An acidic protein surface with exposed hydrophobic patches poses a double problem: a binder must cover the greasy side chains without stranding the neighbouring carboxylates away from water. This site, on a UspA-family nucleotide-binding universal stress protein from Halobacteriales, combined acid-rich helices with strands and a loop bearing nonpolar residues.

Target sequence: MTERVLLPLDGNDHGRRAYEHAAQLFPEATFVLLHVINPSDASVPVDGAMSSFPEGWYDQQQDRAEQVFEGIEERAAADDIETTQVVELGKPTRKILDTAEAENVDHIVMSTHGRQGVSRLLLGSTAETVVRCSSVPVTIAP

Starting nanobody: QVQLVETGGGLVQPGGSLRLSCTASGFSFTFLKWTWYRQAPGKQRELVAVIRILIDQTNYTDSVRGRFTISRDNTKNMVYLQMNSLKPEDTAVYYCNVKDGESWGQGTQVTVSS

All structures and effects below were computed by a structure prediction model, and real binding may differ. Numbering runs sequentially along each chain, without an antibody scheme. Mutated residues belong to the binder, and the residues they touched to the target.

The first candidate, F29I+L32I, altered two CDR1 residues. F29 had lain against the target's Q62, A65, E66, F69 and Q85, while L32 touched Q61, Q62 and V87. Computed binding fell sharply, and no reliable pose emerged. Loss of the broad aromatic face was a possible cause, though the mutations could not be separated.

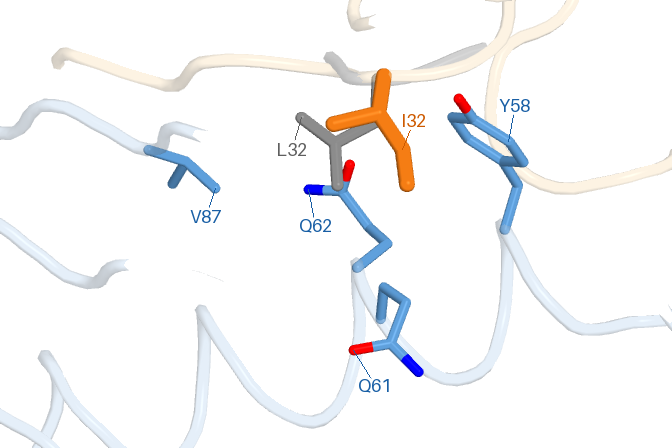
L32I overlaid on the earlier pose near Y58, Q61, Q62 and V87, with the old side chain gray, the new one orange and target residues blue. Here and below, any dashes link polar atoms that lie close in one sampled model; a bond that most other predictions lack is treated as absent in the text.

L32R+L54I+D100N added changes in the other loops. L54 in CDR2 had rested on Y58, E88 and L89, and D100 in CDR3 had made a backbone hydrogen bond to D59, despite their like charges. The candidate ranked worse than the start. Its placement was uncertain, but a charged arginine may have suited the spot beside V87 poorly.

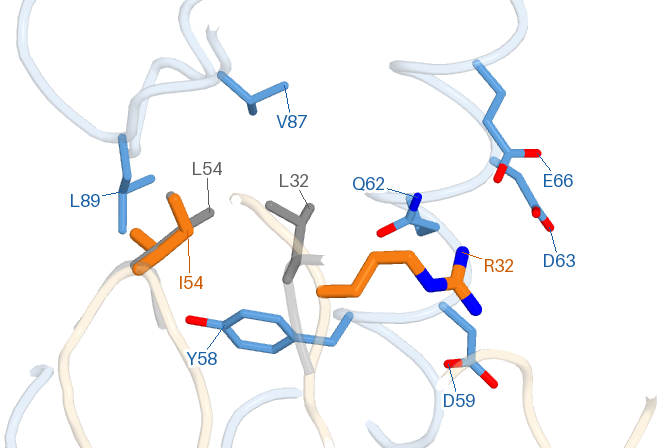
L32R and L54I overlaid on the earlier pose near Y58, Q62, V87 and L89.

F29L+L32F+K33Y rebuilt CDR1, including K33, which had lain along Y58 and formed a salt bridge with D59. By the model, this candidate was far less likely to bind. No dependable pose explained why, although tyrosine could not have kept the charge pairing.

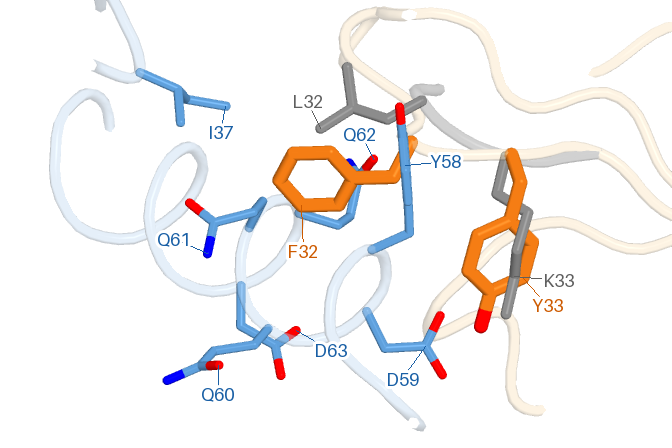
L32F and K33Y overlaid on the earlier pose near Y58, D59 and Q62.

L32F+K33R enlarged the residue beside V87 and kept a positive charge at the position facing D59. It was predicted to bind worse. The model could not place it reliably, so crowding remained only a conjecture.

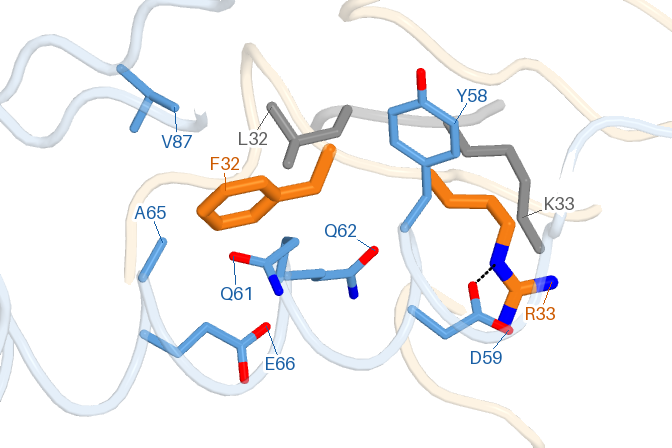
L32F and K33R with the target's Y58, D59, Q62 and V87.

F31Y+D100A changed a CDR1 ring that touched only Q62 and removed the acid beside D59. Computed binding stayed about level, and the starting design remained the current lead. Y31 still met Q62 and A100 kept the backbone hydrogen bond, so relieving the like-charge contact brought no evident gain in this pairing.

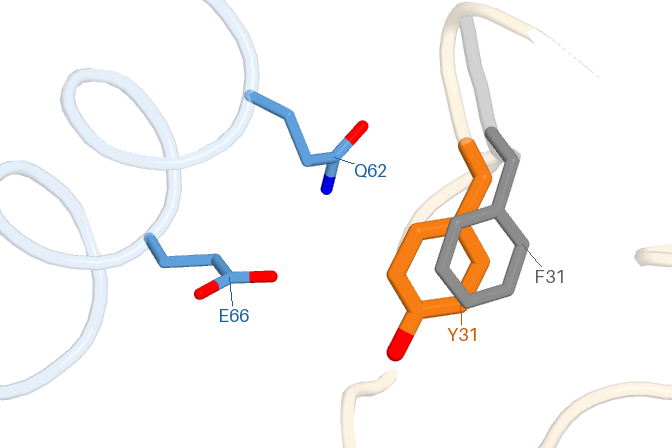
F31Y with the target's Q62 and E66.

F29A+L32P trimmed the ring lying on F69 and replaced the leucine whose backbone bonded to Q62. The pair was predicted to diminish binding severely, and no trustworthy pose resulted. Alanine offers little surface and proline has no amide hydrogen, so either could have undermined the loop's hold.

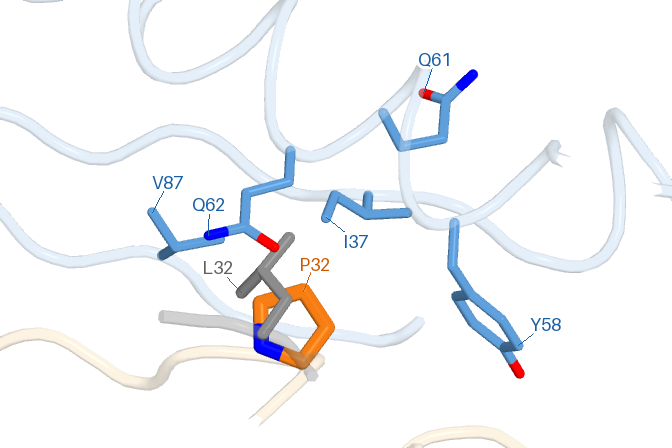
L32P with the target's Y58, Q61, Q62 and V87.

S28T+R52I+D100S touched all three loops. S28 had hydrogen-bonded to E73 and Q85, R52 had leaned on Y58, and D100 sat by D59. Computed binding went up, and this became the current lead. T28 kept only the Q85 bond, I52 reached F53 as well as Y58, and S100 added a hydrogen bond to D59. Binder L32 also gained the target's I37. Nonpolar packing on the rings and a hydroxyl beside the acid were plausible contributors, but neither was isolated.

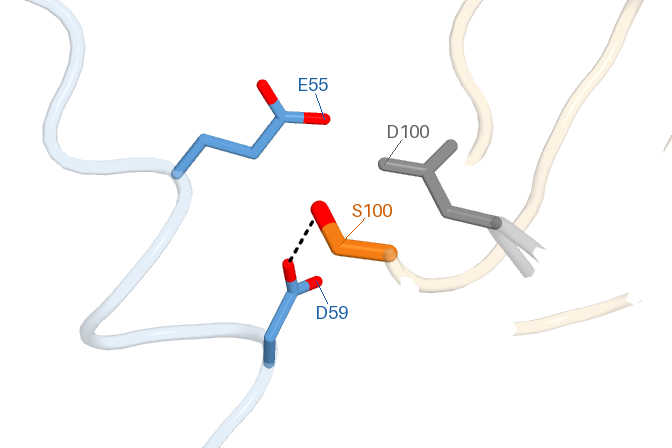
D100S with the target's E55 and D59.

F31S+L32P+L54V altered residues that met Q62, the patch around I37, and the strand from V87 to L89, respectively. It ranked far below the current lead. The pose was unresolved, but smaller side chains and a constrained backbone probably offered the target less to hold.

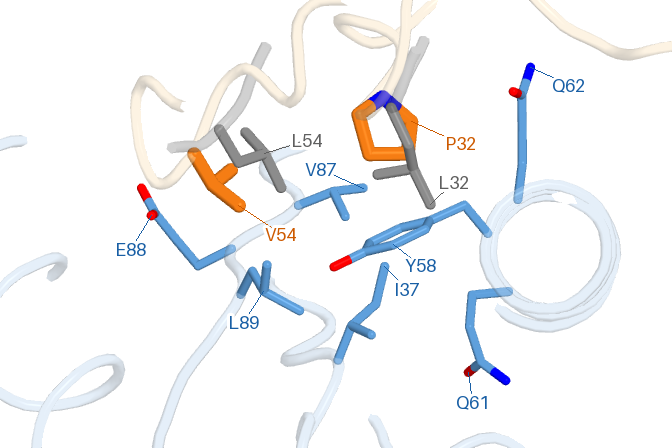
L32P and L54V with the target's I37, Q62, V87 and L89.

In T28S+F29P, the threonine had bonded to Q85 and the phenylalanine had spanned A65, E66, F69, Q85 and V87. Predicted binding dropped steeply. S28 only grazed E66 and Q85, while P29 kept all the ring's partners except V87, and I52 gained M50. These modest changes did not readily explain so large a loss.

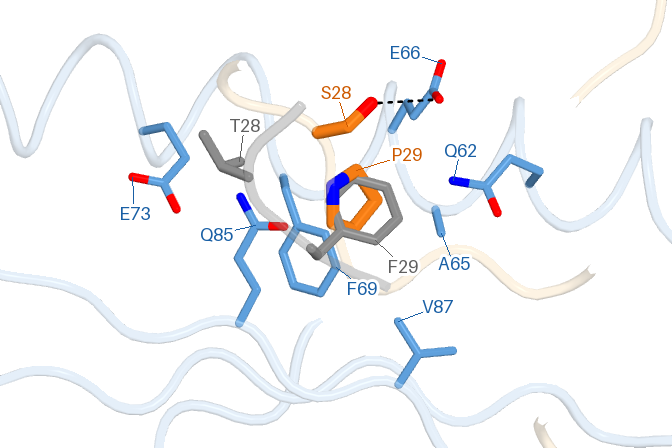
F29P and T28S with the target's E66, F69, Q85 and V87.

T28S+I52N+K99Y changed the Q85 partner, the isoleucine on F53 and Y58, and a CDR3 lysine that formed salt bridges with D63 and E66. The model rated it much less likely to bind and found no credible pose. Lost charge pairing and a polar amide facing the aromatic rings were both possible causes.

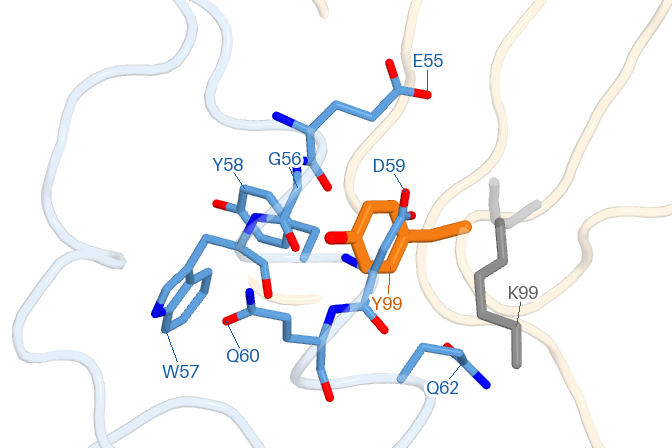
K99Y overlaid on the earlier pose near Y58, D59 and Q62.

F29R+F31A+I52G replaced three hydrophobic residues, whose partners had included F69, Q62 and Y58, respectively. The candidate ranked much worse. All three new residues made only glancing contact and the binder shifted, with L54 leaving V87 and E88. A new backbone bond from binder T30 to Q62 apparently could not offset the lost packing.

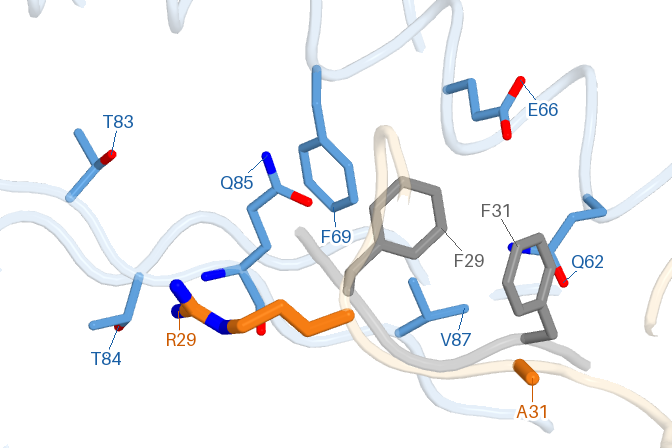
F29R and F31A with the target's Q62, E66, F69 and Q85.

L32I+L54I exchanged two leucines for their isomer. L32 had touched I37, Q61, Q62 and V87, and L54 had covered V87, E88 and L89. The pair was predicted to boost binding and was carried forward as the current lead. I32 traded I37 for Y58, and I54 kept V87 and L89 but left E88. Binder T28 and T30 gained backbone bonds to Q85 and Q62, while F29 exchanged A65 and V87 for E70, and F31 left Q62. Branching nearer the backbone may have reseated the loops. Both mutations had appeared in poorer candidates, suggesting that their value depended on the accompanying residues.

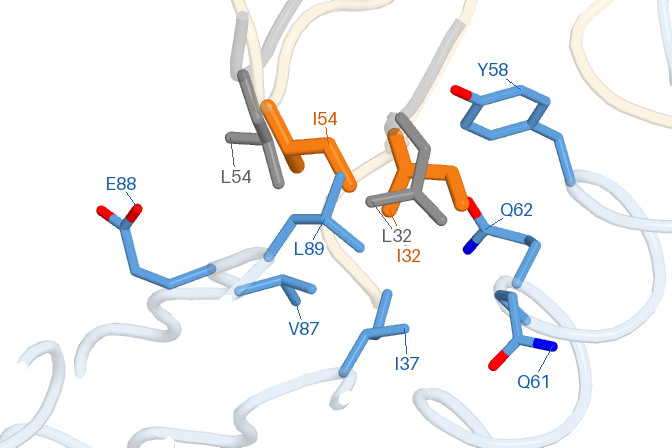
L32I and L54I with the target's I37, Y58, V87 and L89.

T28S+I32E+K33H altered the Q85 partner, the isoleucine between Y58 and V87, and the lysine that now bridged E55 and D59. Computed binding went down heavily. No reliable pose was available, but adding an acid and replacing a cation with mostly neutral histidine probably suited this acidic surface badly.

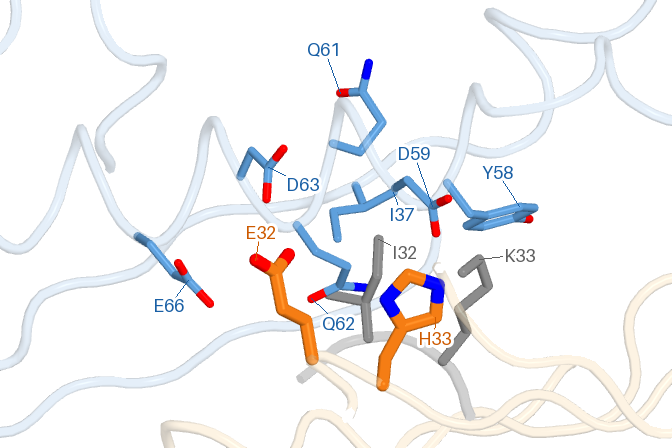
K33H and I32E with the target's Y58, D59, Q62 and D63.

F29Y+K99Y put tyrosines where F29 had rested on E66, F69 and E70 and where K99 had paired with D63 and E66. It was predicted to bind far worse. Y29 touched only Q85, and Y99 offered a hydrogen bond to D63 in place of the salt bridges. Binder T30 also lost its Q62 bond. Both the displaced ring and the missing charge may have mattered.

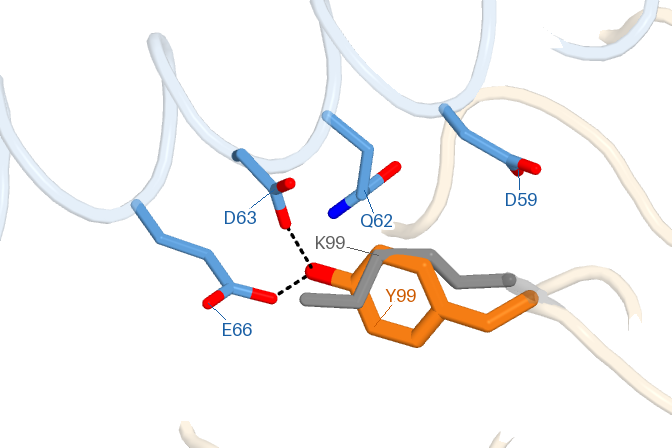
K99Y with the target's D59, Q62, D63 and E66.

I54L+K99N restored leucine at the position over V87 and L89 and shortened the lysine serving D63 and E66. It ranked far worse, with its placement left uncertain. Asparagine lacks lysine's reach and charge, though the leucine could have shared responsibility.

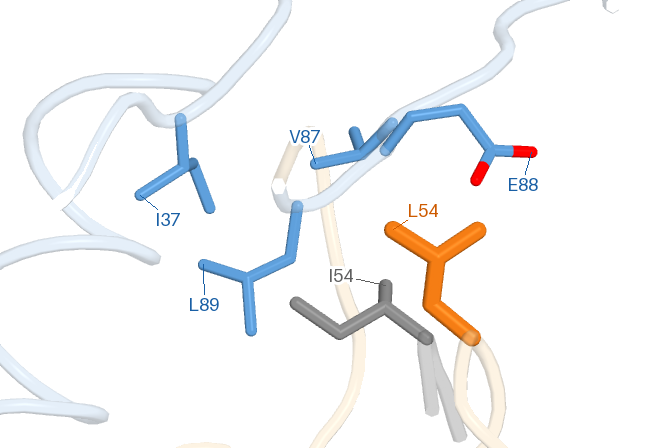
I54L overlaid on the earlier pose near I37, V87, E88 and L89.

I52L+K99Y+S100L changed the residue on V46, F53 and Y58, the same lysine, and the serine bonded to D59. Binding became much less likely, by the model. There was no dependable pose, but CDR3 had given up both a charge and a hydroxyl suited to the acidic helix.

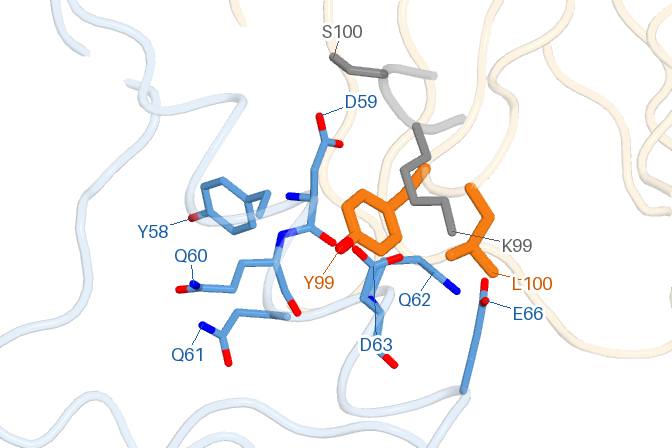
K99Y and S100L overlaid on the earlier pose near D59, D63 and E66.

I54L+S100N again changed the isoleucine on V87 and L89, along with the serine at D59. Computed binding declined markedly. L54 regained E88 and N100 kept the hydrogen bonds to D59, so local contacts explained little. Elsewhere, some contacts returned, but binder K33 left F53 and framework Y37 lost its bond to the target's E55, hinting at a subtle reseating.

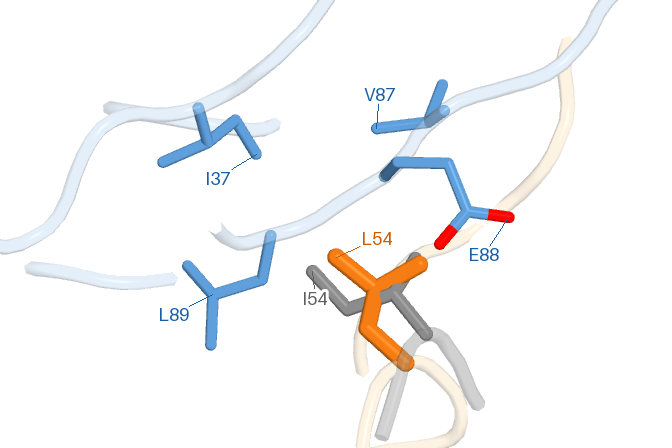
I54L with the target's I37, V87, E88 and L89.

The best design overall carried S28T+L32I+R52I+L54I+D100S. It ranked far better than the start, with moderate confidence in its predicted interface.

Final nanobody: QVQLVETGGGLVQPGGSLRLSCTASGFTFTFIKWTWYRQAPGKQRELVAVIIIIIDQTNYTDSVRGRFTISRDNTKNMVYLQMNSLKPEDTAVYYCNVKSGESWGQGTQVTVSS

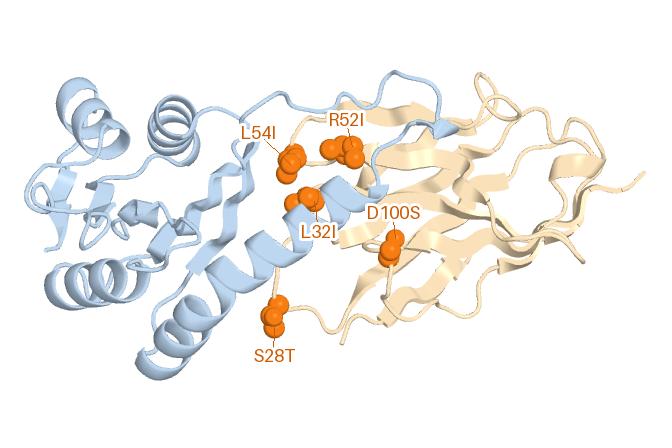
The final complex, with the target pale blue, the binder pale orange and the mutated side chains as orange spheres.

For this target, the predictions favored nonpolar packing flanked by positive charge. Binder F29 supplied a plain aromatic ring against F69, and isoleucines at 32, 52 and 54 covered the target's V46, F53, Y58, V87 and L89. Binder K33 paired with E55 and D59, and K99 with D63 and E66. A small hydroxyl at binder position 100 met D59, while the CDR1 backbone bonded to Q62 and Q85.

The predictions disfavored candidates that replaced F29 or either lysine, put charge, proline or an aromatic ring at 32, or put glycine or asparagine at 52. Because every candidate combined mutations, these preferences describe combinations more securely than single residues.